Designing a nanobody against an ester cyclase

A lysine on a helix of our target, an ester cyclase from Hyphomicrobiales, offers a binder both a positive charge and a long hydrocarbon stem. Beside it lies the edge of a sheet.

Target: MSITDNKALVARFYEAFNTDNADIFRTVLSPVWTDHPEAPGQIPGPEGLIGVVGTFRKAFEGLHITPEQVVAEADHVVVRIRLEGHHIKDFYGHAPSGKHAVFHGMDMHRIENGAIAETWHFEDFSSLVT

Starting nanobody: EVQLVESGGGLVQAGGFLRLSCELRGSTFSDYAMAWFRQAPGKEREFVAGMYRGAYYAEFVKGRFTISRDNAKSTVYLQMSSLKPEDTAIYFCARSTKPYYLNDEDFYAYWGRGTQVTVSS

Backbone model:
């Protein structure tokens, strides 16, 4: 696949996140997709991600991810992201702030056989700590 | 048919201000990312600012420009301040495809004709 095709595939991943669309996740992710790091209790593959997104959406009302900047080379796509939402419930031990929260991060996706095979991600959740 | 109509360009002295406007006609506005790109003579078109819910800016903006949108008027704005001669360019408004990246022109389906901004020293 071309670099443009890889970027388009990864853009659909963020569309799935923002629409909470399990079918798109199952289409764009490898059945054996791996996430680095894994969330507590996350199973491999698209079903694991669907669960993690669900947990995120329970804690943050109006959850949205903006793919701000993309860089791609060979079979890798790196995206600088902005996550935001209204923090209304516990999130992995962090009490809700009751406020609009913004988190910056980066995802790196490896494409194999027309699907996202692996994702490495880092998010700056430091605003959850007083 | 989707149409983007830019306005607000013109001639201004260095250090001056301009507000560009772009009205989207013929489609829903709130569901799409909107961006401003610019093209100076002899240069490739480059990203200036984009937004869906949050805004993202090219590094050369350095806090001098602000993108905003008014969904009721189907209009996106670029407030430009502290203008420099190197900001001289044709400024284009664009609307994204459904999957998008804010900074990547390949993910914008509809483009305005552009509005000229000229900054004199």
């Amino acid at each position: 696949m071309s670099i443009t095709d890889n970027k388009a595939l990864v853009a659909r991943f963020y569309e799935a996140f923002n629409t909470d669309n399990a079918d798109i996740f199952r289409t764009v992710l490898s059945p054996v997709w791996t996430d680095h790091p894994e969330a507590p209790g996350q199973i491999p593959g698209p079903e694991g991600l669907i669960g993690v997104v669900g947990t995120f959406r329970k804690a943050f009302e109006g959850l949205h991810i903006t793919p701000e900047q993309v860089v791609a080379e060979a079979d890798h796509v790196v995206v600088r992201i902005r996550l935001e939402g209204h923090h209304i419930k516990d999130f992995y031990g962090h009490a809700p702030s009751g406020k609009h929260a913004v988190f910056h991060g980066m995802d790196m996706h490896r494409i194999e056989n027309g699907a996202i095979a692996e994702t490495w991600h880092f998010e700056d959740f430091s605003s959850l700590v007083t | 048919e989707v149409q983007l109509v830019e306005s607000g360009g013109g001639l201004v002295q260095a250090g001056g201000f301009l507000r560009l406007s772009c009205e989207l006609r013929g489609s829903t506005f709130s569901d799409y990312a909107m961006a401003w790109f610019r093209q100076a003579p002899g240069k490739e078109r480059e990203f200036v600012a984009g937004m869906y819910r949050g805004a993202y800016y090219a590094e050369f903006v350095k806090g001098r420009f602000t993108i905003s949108r008014d969904n009721a008027k189907s209009t996106v704005y670029l407030q430009m301040s502290s203008l420099k001669p190197e900001d001289t360019a044709i400024y284009f408004c664009a609307r994204s495809t459904k999957p998008y990246y804010l900074n990547d022109e390949d993910f914008y389906a509809y483009w305005g004709r552009g509005t000229q901004v000229t900054v004199s020293s």

Every structure and outcome here is a prediction, with nothing measured. Numbering runs sequentially along each chain, without an antibody scheme.

The binder's CDR3 spans the target's helix, around K7 and A11, and the strand at P67 to V70. CDR2 lies near target H64 and R82. Each mutant is made from, and compared with, the best design so far, called the reference.

Problem. What do P99T and Y101F do together in CDR3?

Solution. Predicted affinity holds steady, and the reference stays. T99 adds contact with target E15. F101 gives up tyrosine's hydrogen bonds to the target backbone at K7 and A11 but touches V10 and Y14, so gains and losses may cancel.

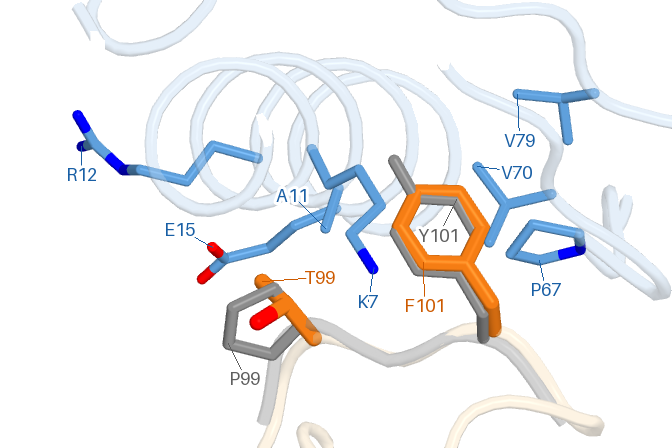
Y101F and P99T near target K7, A11 and E15, with old side chains gray, new ones orange and target residues blue. Dashes in these pictures mark polar contacts in a single prediction; a bond that most other predictions lack is treated as absent in the text.

Problem. What about G54S in CDR2 with K98R in CDR3?

Solution. The pair is strongly disfavored by the calculation, with no reliable pose. G54 only grazes target R82 and E84, and K98 grazes E15, so the old contacts hardly explain this.

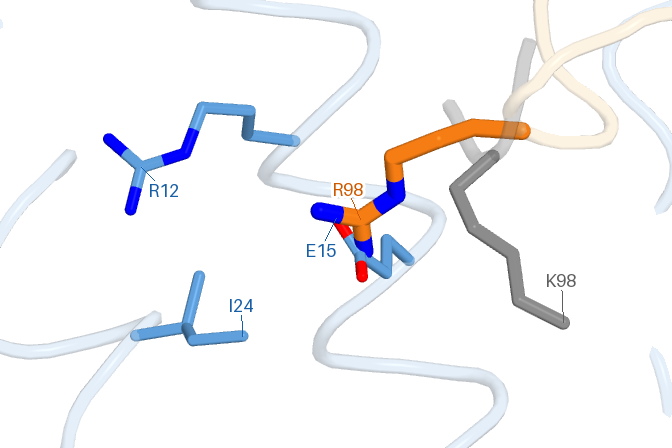
K98R overlaid on the reference pose, near target R12 and E15.

Problem. How does the binder take Y100R and Y101R?

Solution. Predicted affinity falls sharply, and the binding mode becomes uncertain. Y100 hydrogen-bonds to target H64, while Y101 nestles among A11, P67, V70 and V79. Positive charges probably suit this largely nonpolar patch poorly.

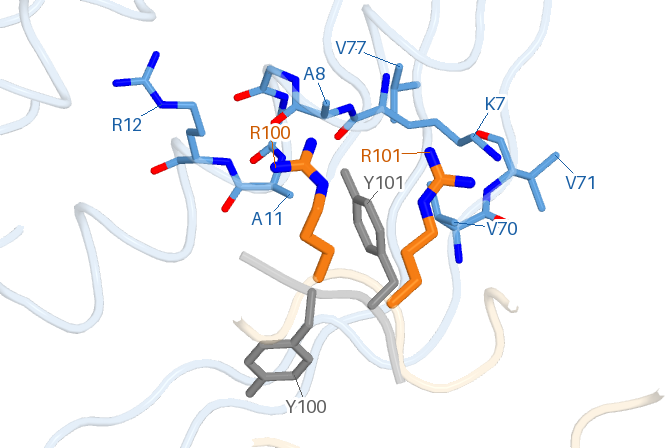
Y100R and Y101R overlaid on the reference pose, near target K7, A11 and V70.

Problem. What happens with Y101F alone?

Solution. It is predicted to diminish binding greatly, leaving no dependable pose. Only the hydroxyl is removed, suggesting that its bonds to the target backbone matter here, although the loss is tolerated alongside T99.

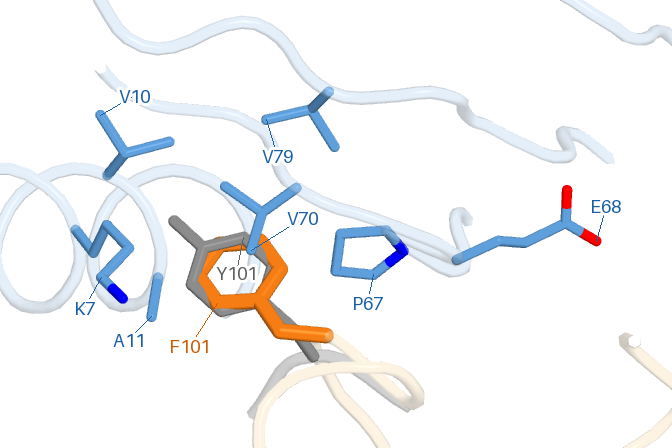
Y101F among target K7, A11, P67 and V70.

Problem. And if P99N accompanies Y101M?

Solution. This mutant is expected to be a much weaker binder and cannot be placed with confidence. Proline rests against target A11 and R12. Replacing it and the tyrosine ring with flexible side chains may loosen the loop.

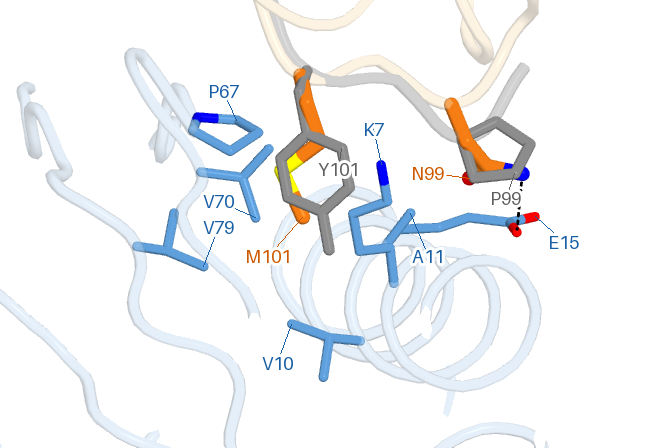
Y101M and P99N near target A11, E15 and V70.

Problem. Where do G54Y and Y100V lead?

Solution. The calculation heavily disfavors them and finds no convincing pose. Valine cannot reproduce Y100's hydrogen bond to target H64, and a ring at 54 might crowd R82. Either could be responsible.

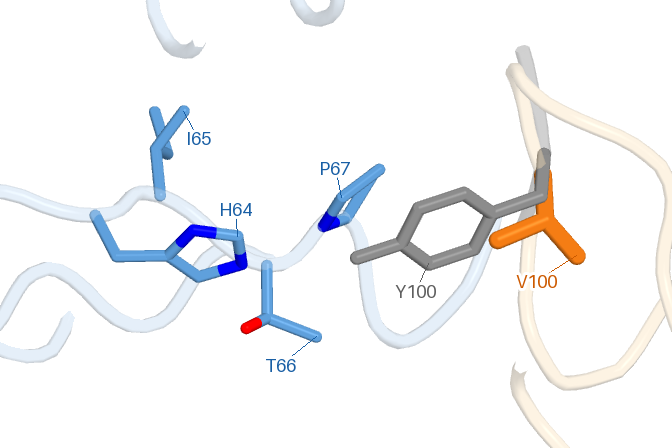
Y100V beside target H64, T66 and P67.

Problem. What follows from Y52I, R53Y, Y101E and D106G?

Solution. Predicted affinity drops steeply, with the pose unresolved. Binder Y52 and R53 normally lean on target H64, and D106 skims T4 and K7. Glutamate in Y101's nonpolar niche is a plausible culprit, though it is not isolated.

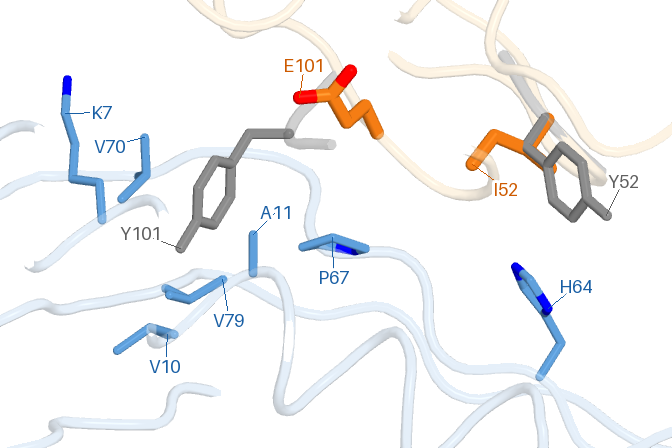
Y101E and Y52I overlaid on the reference pose, near target A11, H64 and V70.

Problem. What does P99T do by itself?

Solution. It is predicted to boost binding and becomes the reference. Threonine keeps the contacts with target A11 and R12 and reaches E15, while binder F107 gains contact with A11. A fuller fit along the helix is the likely benefit.

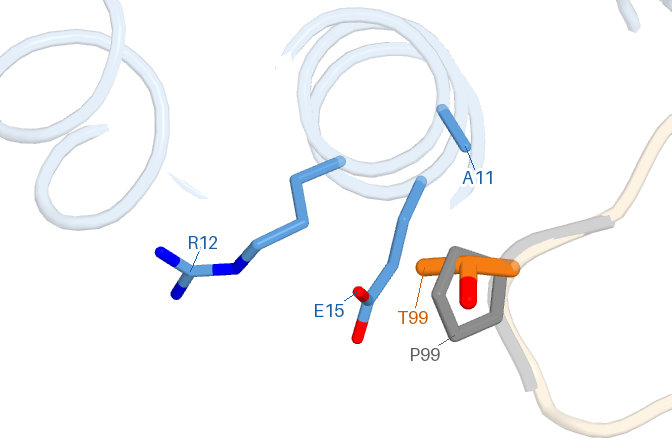
P99T against target A11, R12 and E15.

Problem. How do Y52K, Y100I, Y101M and D104E fare?

Solution. A far weaker binder is expected, with no trustworthy pose. Both CDR3 tyrosines lose their rings and hydroxyls, and lengthening D104 may disturb its salt bridge to target K7. We cannot separate these effects.

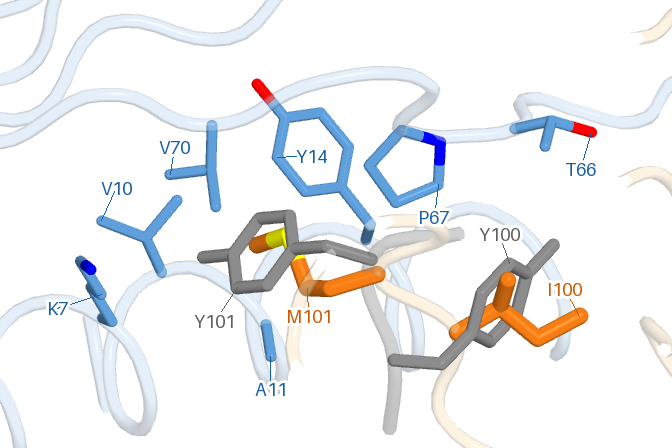
Y101M and Y100I near target A11, T66 and P67.

Problem. What do G54S and K98R do now that T99 is present?

Solution. Predicted affinity is essentially unchanged, so neither is kept. S54 hydrogen-bonds to target T66 and binder D106 pairs with K7, but R98 finds no lasting partner and binder F107 leaves A11. The same pair behaves quite differently in a new background.

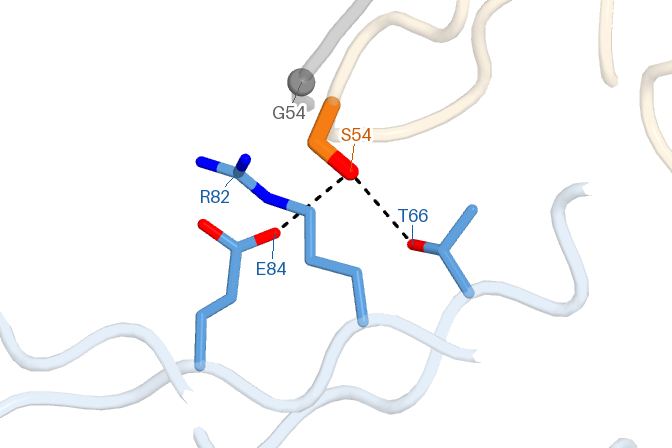
G54S near target T66, R82 and E84.

Problem. Suppose we combine Y52K, G54S, K98R and Y101F?

Solution. The calculation favors this mutant, and all four edits enter the reference. S54 hydrogen-bonds to target T66 and R82, R98 forms a salt bridge with E15 despite nearby positive R12, and binder D106 pairs with K7. F101 again trades hydrogen bonds for contact with V10 and Y14. The gains apparently outweigh position 52 and binder Y100 losing their hold on H64, but no single edit earns the credit.

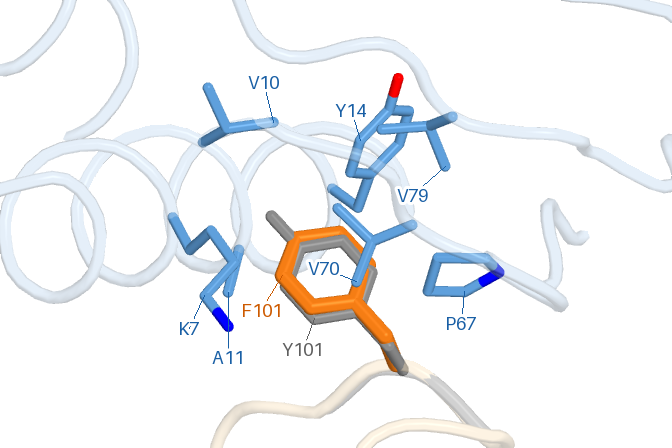
Y101F beside target V10, A11, Y14 and V79.

Problem. What comes of K52Y, S54R, R98K and F101W?

Solution. They are predicted to diminish binding severely, and no clear pose emerges. Arginine at 54 would face target R82, a like charge, and tryptophan may overfill the niche at 101. Lysine at 98 could also loosen the link to E15.

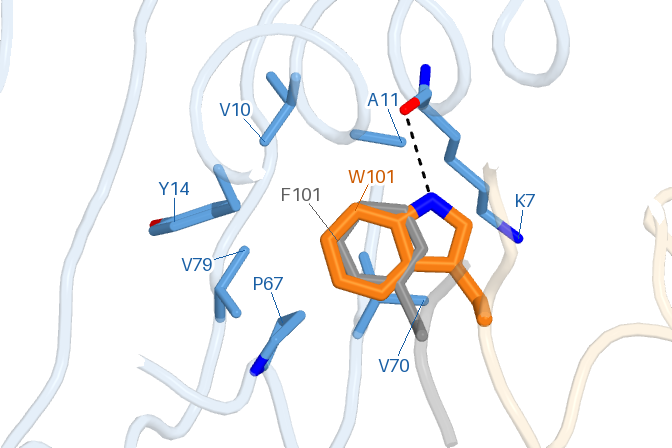
F101W among target V10, A11, Y14 and V70.

Problem. What is the effect of T99L with F101Y?

Solution. Predicted affinity rises, and both edits are carried forward. Leucine covers target A11, R12 and E15 as threonine does, with more nonpolar surface. Y101 regains its hydrogen bonds to the target backbone, and binder R98 no longer sits close to R12. Any of these may help.

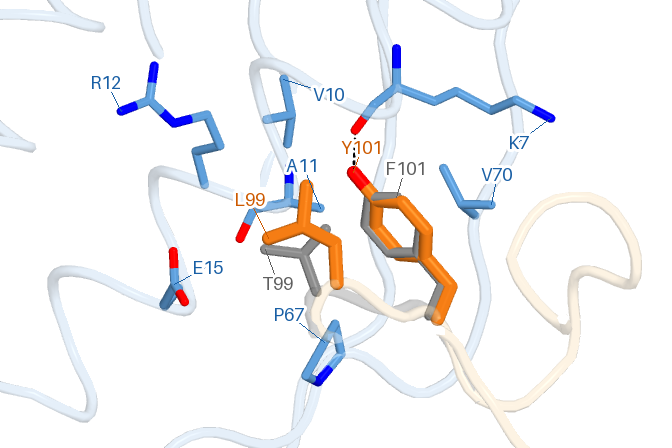
F101Y and T99L near target K7, A11, R12 and E15.

Problem. How about R53H and R98L?

Solution. The mutant is strongly disfavored by the calculation. H53 still touches target H64 but loses arginine's hydrogen bond to the G62 backbone, and uncharged L98 forfeits the salt bridge with E15. These lost polar links probably explain the decline.

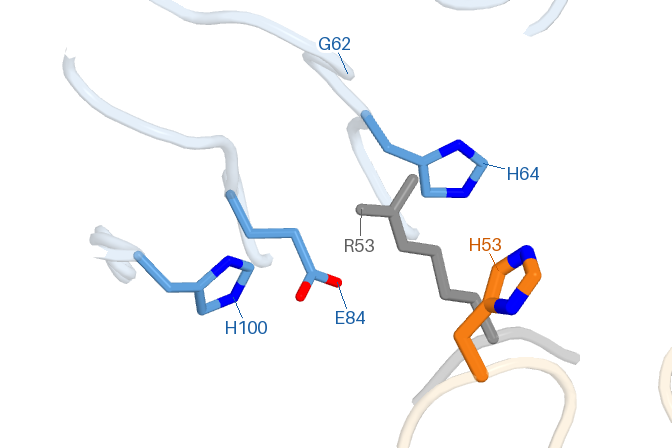
R53H near target G62, H64 and E84.

Problem. What does D106E do in CDR3?

Solution. Predicted affinity plunges, and the pose is left in doubt. Glutamate keeps the charge with which aspartate pairs with target K7 but adds a carbon, so reach or loop shape may matter as much as charge.

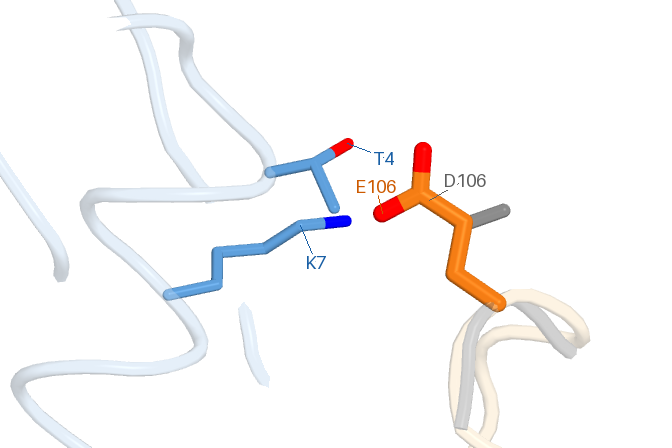
D106E overlaid on the reference pose, near target T4 and K7.

The best design overall carries Y52K, G54S, K98R and P99L, with tyrosine restored at 101. It has a confidently modelled interface and is expected to be a much stronger binder than the start.

Final nanobody: EVQLVESGGGLVQAGGFLRLSCELRGSTFSDYAMAWFRQAPGKEREFVAGMKRSAYYAEFVKGRFTISRDNAKSTVYLQMSSLKPEDTAIYFCARSTRLYYLNDEDFYAYWGRGTQVTVSS

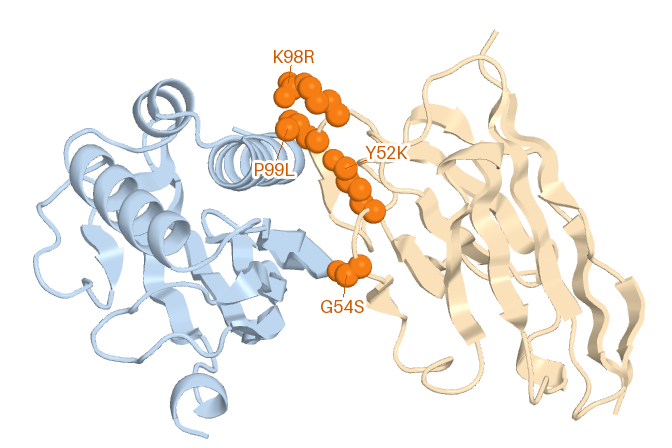
The final complex, with the target pale blue, the binder pale orange and side chains that differ from the start as orange spheres.

What does this target want? The predictions favor tyrosine at binder 101, filling the niche between helix and sheet while hydrogen-bonding to the target backbone. Phenylalanine serves only in some backgrounds. They favor aspartates at 104 and 106 for target K7, arginine at 98 for E15, and leucine or threonine at 99 along the helix.

On the sheet side, the favored design uses binder R53 to reach the G62 backbone, a small polar S54 beside R82, Y56 against Q69, and Y100 against P67. Binder L102 and N103 pair backbone to backbone with the target's strand.

The predictions argue against lengthening D106 and, less directly because other edits came along, against charged or oversized residues at 101, bulk at 54, and replacing Y100. An edit's predicted effect can depend on the rest of the binder, so judge it again whenever the reference changes.